Biochemist: Which surface of the target does this nanobody cover? The target is a helix-turn-helix transcriptional regulator from Eubacteriales.

Target sequence: MGKELQKRKERRGNTLHVDVNRLKGKTVERGMTGEEMAKELGISQSTYYRKLGSGGVTFTLAQTFKIADILNLSESERIAIFFAD

Starting nanobody sequence: QVQLQESGGGLVQPGGSLRLSCAASGRTSRISVMGWFRQAPGKGREFVASIRWVGGITDYTDSVKGRFTISRDNAKNTMYLQMNNLKPEDTATYYCARRERFYGYRDPENYDHWGQGTQVTVSS

The predicted pose of the binder on its target:
């Protein structure tokens, strides 16, 4: 009982919360492909899709700044994608 | 190969308007940005405005927002910068440039192709 509550608290307090579906949606909205996103980030296509498949939590902070620049994200969009609840 | 040619510069009074053109040749990729930069004497090139090939998304440096409008005519392969309400501090050589990446489009050091420049002088 207490361990499950502690696991939930730890996930919320220490995990980068990325809304991967919103990230994918914005990518399509901007007319970009995942291959083009990977190229812009300087990583392989397989690495990019693996990061998406892992819930986006393996993106580095530097990569989130690059993604915001690449996708021309507003401050509110950046928060919604990378600091999701 | 990409070739860029600016035109439309000149001498105007404060409050006046100019329209710069950048005629482009060569192949355009989906992930390309066309930009305007300017360089005043003794200063580095600074970002003015940009427009993306895919999606047509524009961006402007703060000092020109509301006065300058970047646009593109795909049929003529030409980019424009409409400059209204010109001020003496807008005096500079204006360059068009192209980058084959979206990341880092505000930094002139990241651009691959440059025009020769056109002079804009705002003087009373």
């Amino acid at each position: 009982m207490g361990k499950e509550l502690q696991k939930r608290k730890e996930r919320r307090g220490n995990t980068l919360h990325v809304d991967v579906n919103r990230l994918k949606g914005k990518t399509v909205e901007r007319g970009m492909t995942g291959e083009e996103m990977a190229k812009e980030l300087g990583i392989s296509q397989s690495t990019y899709y693996r990061k998406l498949g892992s819930g986006g939590v393996t993106f580095t902070l530097a990569q989130t700044f690059k993604i915001a620049d690449i996708l021309n994200l507003s401050e509110s969009e950046r928060i919604a994608i990378f600091f999701a609840d | 190969q990409v070739q860029l040619q600016e035109s439309g510069g000149g001498l105007v009074q404060p409050g006046g308007s100019l329209r710069l053109s950048c005629a482009a040749s060569g192949r355009t990729s989906r992930i390309s940005v066309m930009g305007w930069f300017r360089q005043a004497p003794g200063k580095g090139r600074e970002f003015v405005a940009s427009i993306r090939w895919v999606g047509g998304i524009t961006d402007y440096t703060d000092s020109v927002k509301g006065r300058f409008t970047i646009s593109r005519d795909n049929a003529k392969n030409t980019m424009y910068l409409q400059m209204n309400n010109l001020k003496p501090e807008d005096t500079a050589t204006y360059y068009c440039a192209r980058r084959e990446r979206f990341y880092g489009y505000r930094d002139p050091e990241n651009y691959d192709h440059w025009g020769q420049g056109t002079q804009v002088t705002v003087s009373s």

Structural biologist: It covers a largely helical patch. The target offers acidic E36, E40 and D69, basic R30 and K66, and hydrophobic I70, with G31, M32 and N72 in adjoining loops. Numbering runs sequentially along each chain, with no antibody scheme. Every verdict on binding, like every structure here, comes from prediction rather than measurement.

Biochemist: The first trial is Y103→R, in the binder's CDR3. What does the tyrosine touch, and what happens?

Structural biologist: It rests against target K66 and D69, and its backbone hydrogen bonds to E40. With arginine, the design ranks far worse. No reliable binding pose emerges, perhaps because a positive charge replaces a ring beside target K66. The starting sequence remains the working design.

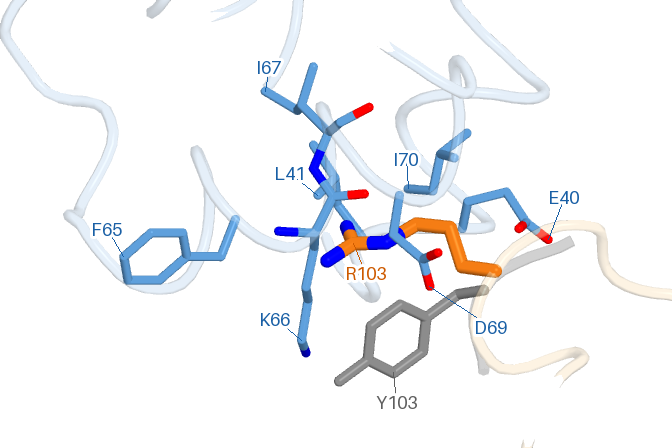
Y103→R overlaid on the earlier pose, with the old side chain gray, the new one orange, and target residues including E40, K66 and D69 blue. Here and below, any dashes link polar atoms that lie close in one sampled model; a bond that most other predictions lack is treated as absent in the text.

Biochemist: What about R52→L in CDR2?

Structural biologist: R52 hydrogen bonds to the backbone of target D69 and I70. Leucine is expected to hurt badly, and the nanobody's placement becomes uncertain. A hydrocarbon side chain cannot donate hydrogen bonds to backbone carbonyls, which probably explains the loss.

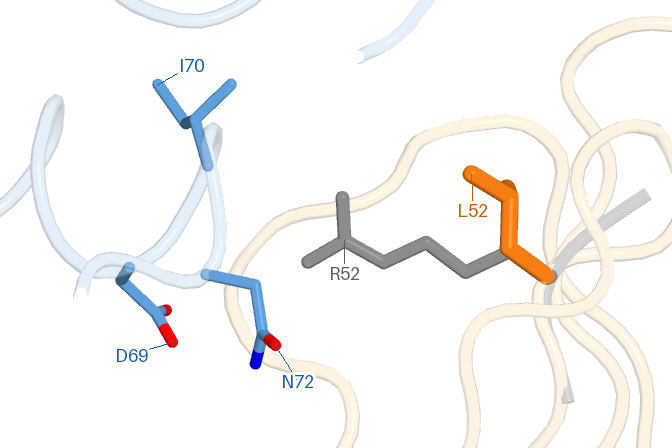
R52→L overlaid on the earlier pose, with target D69, I70 and N72.

Biochemist: And R101→K in CDR3?

Structural biologist: R101 lies against target E40, forming a salt bridge with it and a hydrogen bond to its backbone. Computed binding goes down sharply with lysine, leaving no trustworthy pose. Since lysine keeps the positive charge, arginine's shape or hydrogen bonding geometry seems to matter here.

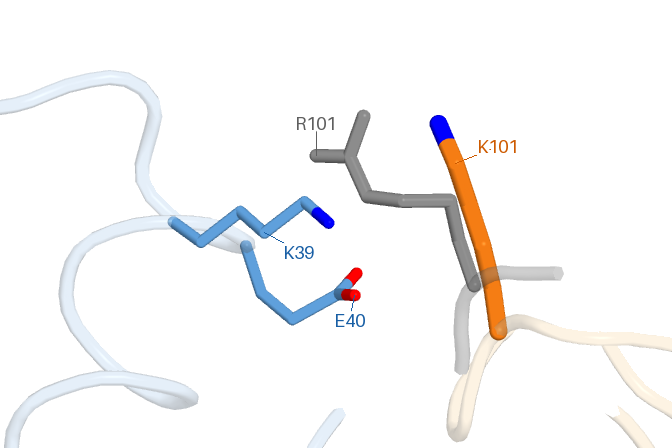
R101→K beside target K39 and E40.

Biochemist: How does D59→N in CDR2 fare?

Structural biologist: D59 has no consistent contact with the target. The asparagine variant ranks better and becomes the working design. N59 hydrogen bonds to target N72, and binder Y105 now settles against target D69. The amide can donate a hydrogen bond where aspartate cannot, and shedding a negative charge may also suit this acidic patch.

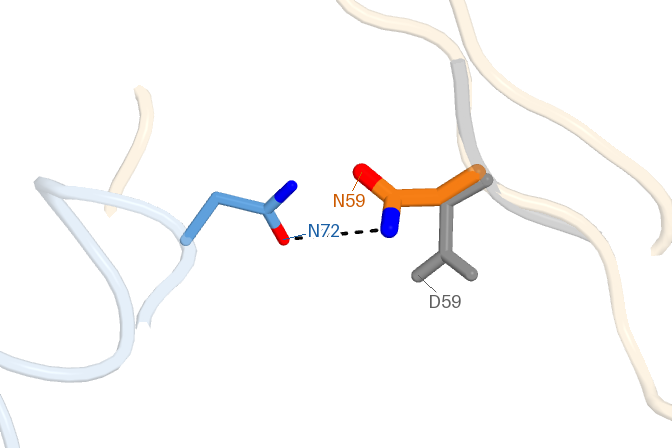
D59→N beside target N72.

Biochemist: Back in CDR3, what does R101→H do?

Structural biologist: It replaces the arginine that packs, hydrogen bonds and pairs its charge with target E40. The result is a better predicted binder, so H101 is carried forward. Histidine still touches and hydrogen bonds to E40, although the salt bridge goes, as does binder Y105's contact with target D69. Histidine and arginine both have a flat, nitrogen-bearing group that lysine lacks, which may count for more than charge.

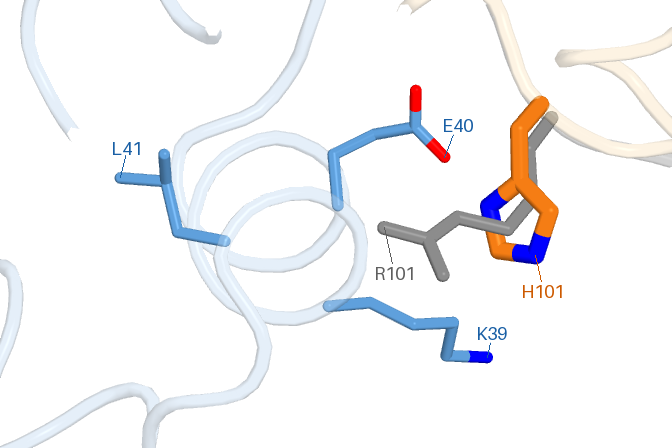
R101→H with target K39, E40 and L41.

Biochemist: What happens with R52→S?

Structural biologist: Arginine here reaches the target backbone at D69 and I70. Serine ranks far below the working design and yields no dependable pose. Its hydroxyl can hydrogen bond, but the side chain is probably too short to span the gap.

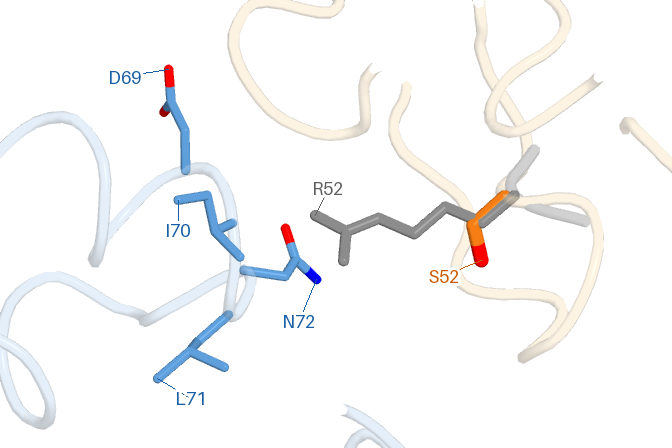
R52→S overlaid on the earlier pose, with target D69, I70, L71 and N72.

Biochemist: And R30→N, in the binder's CDR1?

Structural biologist: The binder's R30 forms a salt bridge with target E36 and hydrogen bonds to the backbone of G31. This substitution is expected to hurt a great deal, and the complex can no longer be modelled with confidence. Short, neutral asparagine presumably supplies neither the reach nor the charge pairing.

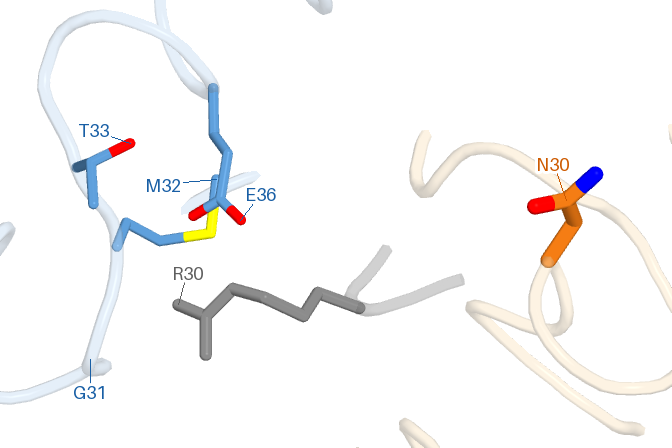
Binder R30→N overlaid on the earlier pose, with target G31, M32, T33 and E36.

Biochemist: Y103→F removes a hydroxyl. How does that compare?

Structural biologist: In the working design, Y103 leans on target E40 and K66. Phenylalanine makes a poorer predicted binder, so tyrosine stays. F103 keeps that packing and adds a hydrogen bond from its backbone to E40, so the contacts don't explain the drop. A polar group on the ring may be useful among these charged neighbours.

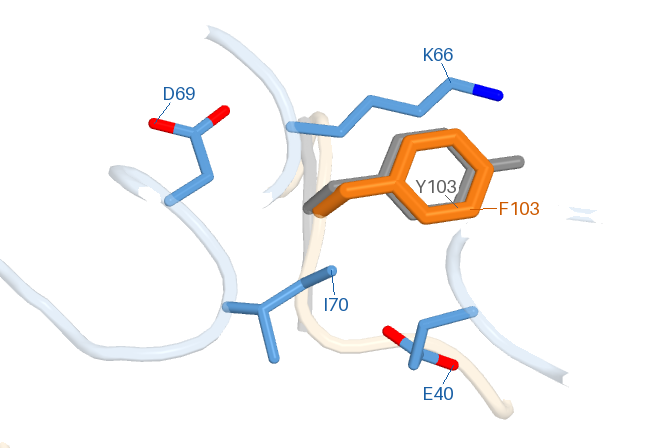
Y103→F with target E40, K66, D69 and I70.

Biochemist: What about its CDR3 neighbour, with F102→L?

Structural biologist: F102 sits against target M32 and I70, while its backbone hydrogen bonds to E40. Computed binding goes up, and L102 joins the working design. Leucine preserves those contacts, while binder V54 gains packing against target M32 and binder Y105 returns to target D69. A smaller hydrophobic side chain may let the surrounding loops fit more closely.

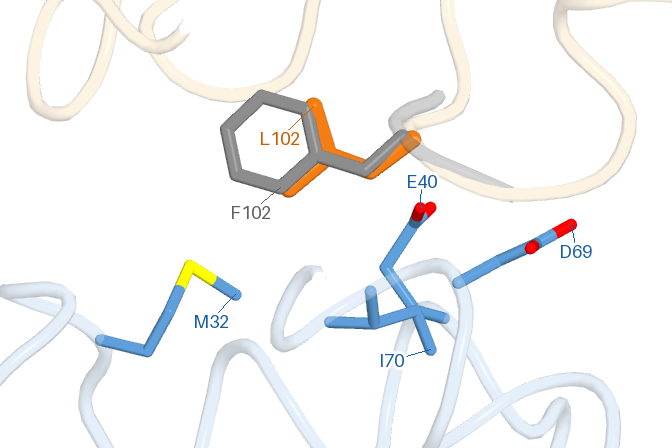
F102→L with target M32, E40, D69 and I70.

Biochemist: With N59, H101 and L102 in place, what does Y103→R do?

Structural biologist: The tyrosine now touches target E40, K66 and D69. Arginine again ranks far worse, with no convincing pose. The nearby acids apparently do not compensate for losing the ring and putting a positive charge near K66.

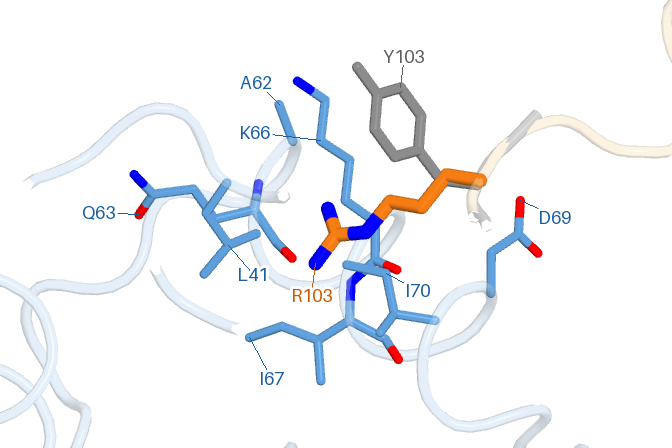
Y103→R overlaid on the earlier pose, with target residues including K66, D69 and I70.

Biochemist: And G104→L, one step along CDR3?

Structural biologist: G104 uses its backbone to hydrogen bond to target D69. Leucine is expected to hurt, and glycine is kept. The hydrogen bond survives, so the contacts offer no explanation. Possibly the loop prefers a conformation that glycine adopts more easily.

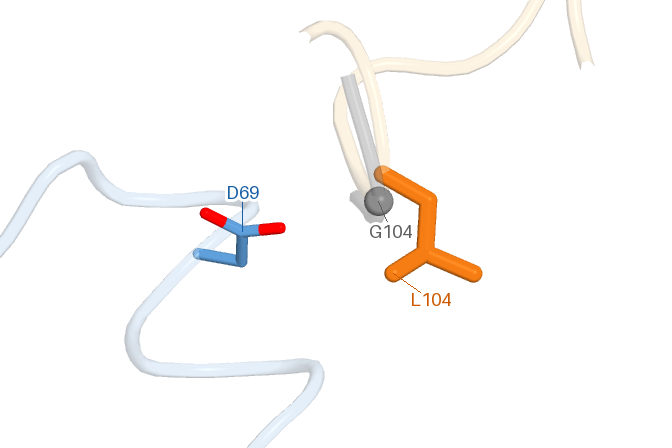
G104→L beside target D69.

Biochemist: How does Y103→N turn out?

Structural biologist: It removes the ring lying against target E40, K66 and D69, and computed binding goes down steeply. The prediction settles on no clear pose. A small polar side chain seems unable to stand in for the ring's broad packing surface.

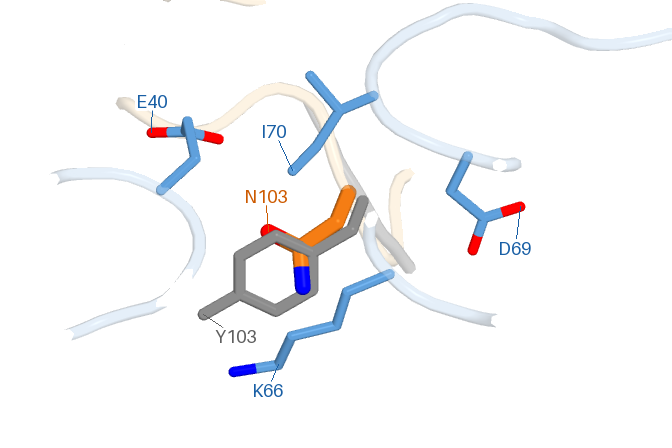
Y103→N with target E40, K66, D69 and I70.

Biochemist: What about a flexible hydrophobic residue there, with Y103→M?

Structural biologist: Compared with tyrosine on target E40, K66 and D69, methionine gives a much poorer predicted binder. M103 packs against target D69 and I70, and binder L102 trades its packing on I70 for E40. Binder V54 also loses target M32, and binder N59 loses its bond to target N72. A rigid ring may be needed to hold the neighbouring contacts in register.

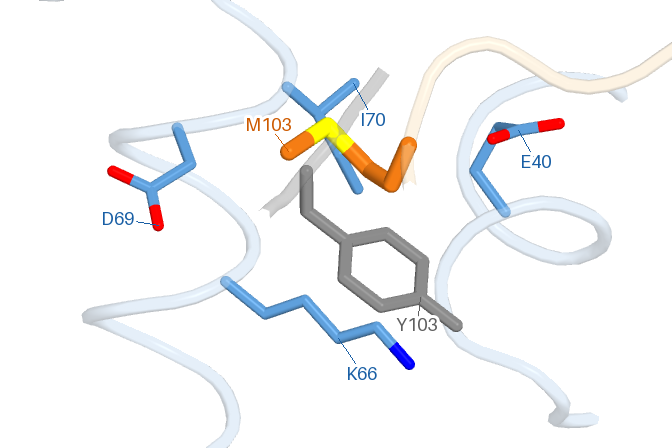
Y103→M with target E40, K66, D69 and I70.

Biochemist: What does Y105→S do in CDR3?

Structural biologist: Y105 rests on target D69. The serine variant ranks worse and is set aside. S105 makes no lasting contact, and binder V54 and N59 lose their respective contacts with target M32 and N72. Serine is probably too small to support this part of the interface.

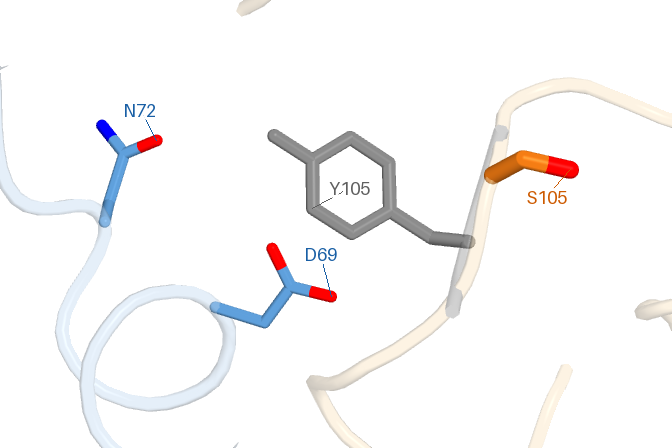
Y105→S beside target D69 and N72.

Biochemist: And R52→I in CDR2?

Structural biologist: This replaces the arginine bonded to the backbone of target D69 and I70. It is expected to hurt severely. I52 only grazes target N72. Together with leucine and serine, that suggests the position needs both length and hydrogen bond donors.

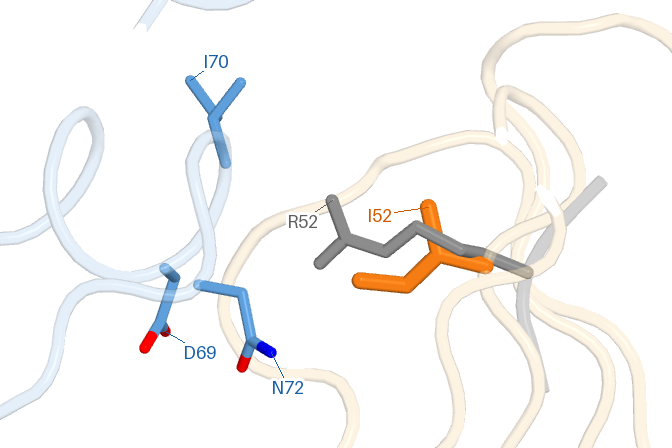
R52→I with target D69, I70 and N72.

Biochemist: How does Y105→R compare with the working design?

Structural biologist: Tyrosine's contact here is its packing against target D69. With arginine, computed binding goes down a long way. Yet R105 forms a salt bridge with D69, hydrogen bonds to its backbone, and both packs against and hydrogen bonds to target N72. Binder R30 also gains packing on target E36. Meanwhile, binder R52 loses its bond to the D69 backbone, and binder V54 leaves target M32. The new arginine may compete with R52, so its added contacts could come at the cost of more valuable ones.

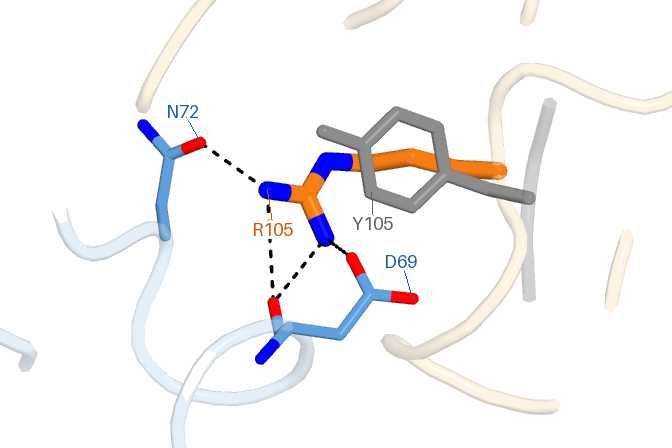
Y105→R beside target D69 and N72.

Biochemist: What happens with N59→G?

Structural biologist: N59 hydrogen bonds to target N72. Glycine ranks worse, so asparagine stays. G59 has no stable contact with the target, just as the original aspartate had none, which supports the idea that the amide's hydrogen bond is useful.

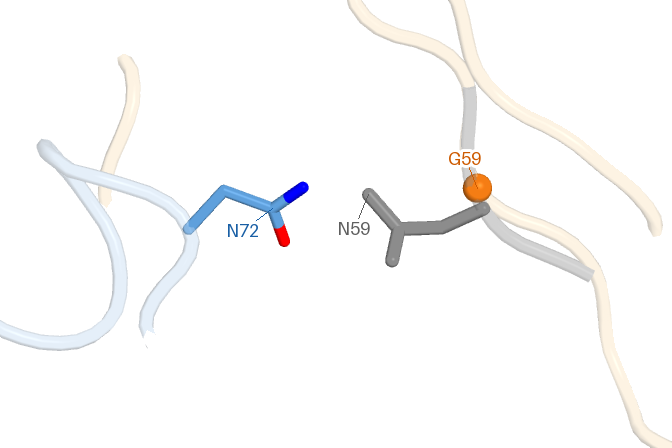
N59→G beside target N72.

Biochemist: And Y103→W?

Structural biologist: The tyrosine is still packed against target E40, K66 and D69. Tryptophan is expected to help, and it enters the working design. W103 hydrogen bonds to the backbone of E40 and packs against E40, K66 and I70, giving up D69. Its indole offers a larger aromatic face along with an NH donor. That combination could explain why it outranks tyrosine, while phenylalanine and the nonaromatic replacements fall behind.

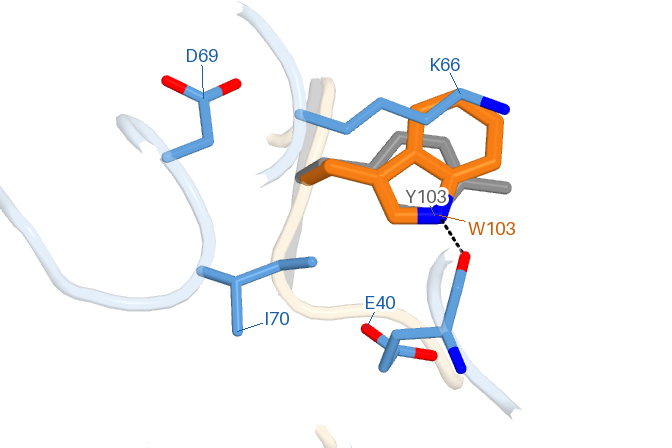
Y103→W with target E40, K66, D69 and I70.

Biochemist: On that background, what does Y105→L do?

Structural biologist: Y105 still lies on target D69. Leucine makes a poorer predicted binder and is not kept. L105 only brushes D69. Although binder W103 picks up contact with that residue, binder I31 loses target M32 and E36, and binder I57 loses the target's R30. As with serine and arginine, contacts elsewhere loosen, suggesting that tyrosine helps set the nanobody's orientation.

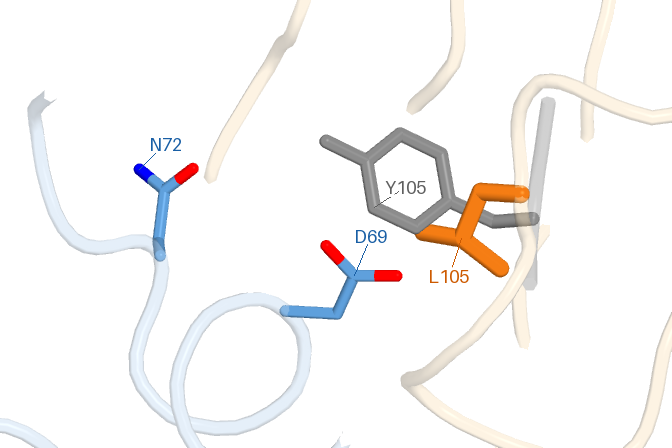
Y105→L beside target D69 and N72.

Biochemist: Which design is best overall?

Structural biologist: The one carrying D59→N, R101→H, F102→L and Y103→W. It ranks far better than the start, and its interface is predicted with confidence.

Its sequence: QVQLQESGGGLVQPGGSLRLSCAASGRTSRISVMGWFRQAPGKGREFVASIRWVGGITNYTDSVKGRFTISRDNAKNTMYLQMNNLKPEDTATYYCARREHLWGYRDPENYDHWGQGTQVTVSS

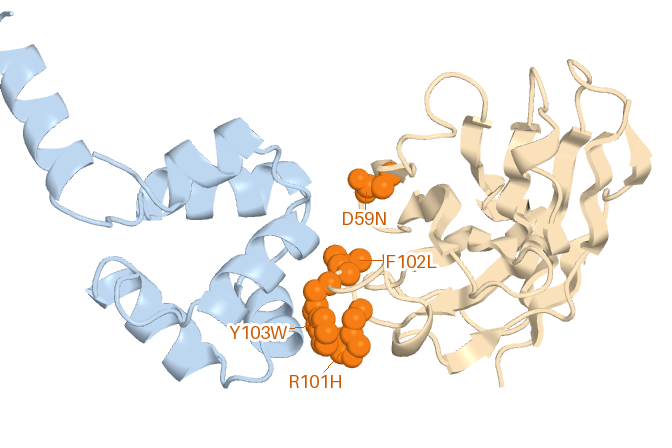
The whole final complex, with the target pale blue, the binder pale orange, and side chains that differ from the start as orange spheres.

Biochemist: So what does this target want from a binder?

Structural biologist: In CDR3, the predictions favor a flat hydrogen bonding side chain at 101 against target E40, with histidine the best tried. They prefer leucine to phenylalanine at 102, over target M32 and I70, and a large aromatic with a donor at 103, between target E40, K66 and I70. Glycine at 104 and tyrosine at 105 suit target D69.

In the other loops, they favor arginine at binder position 30 for target E36 and the G31 backbone, arginine at 52 for the backbone of target D69 and I70, and a neutral amide at 59 for target N72. Binder I31, V54 and I57 add packing, though no trial tests them.

The predictions argue against shortening either arginine, removing the rings at 103 and 105, or adding bulk at 104. They also discourage choosing a residue for its positive charge just because the patch is acidic: lysine at 101 and arginine at 103 or 105 are each expected to hurt greatly.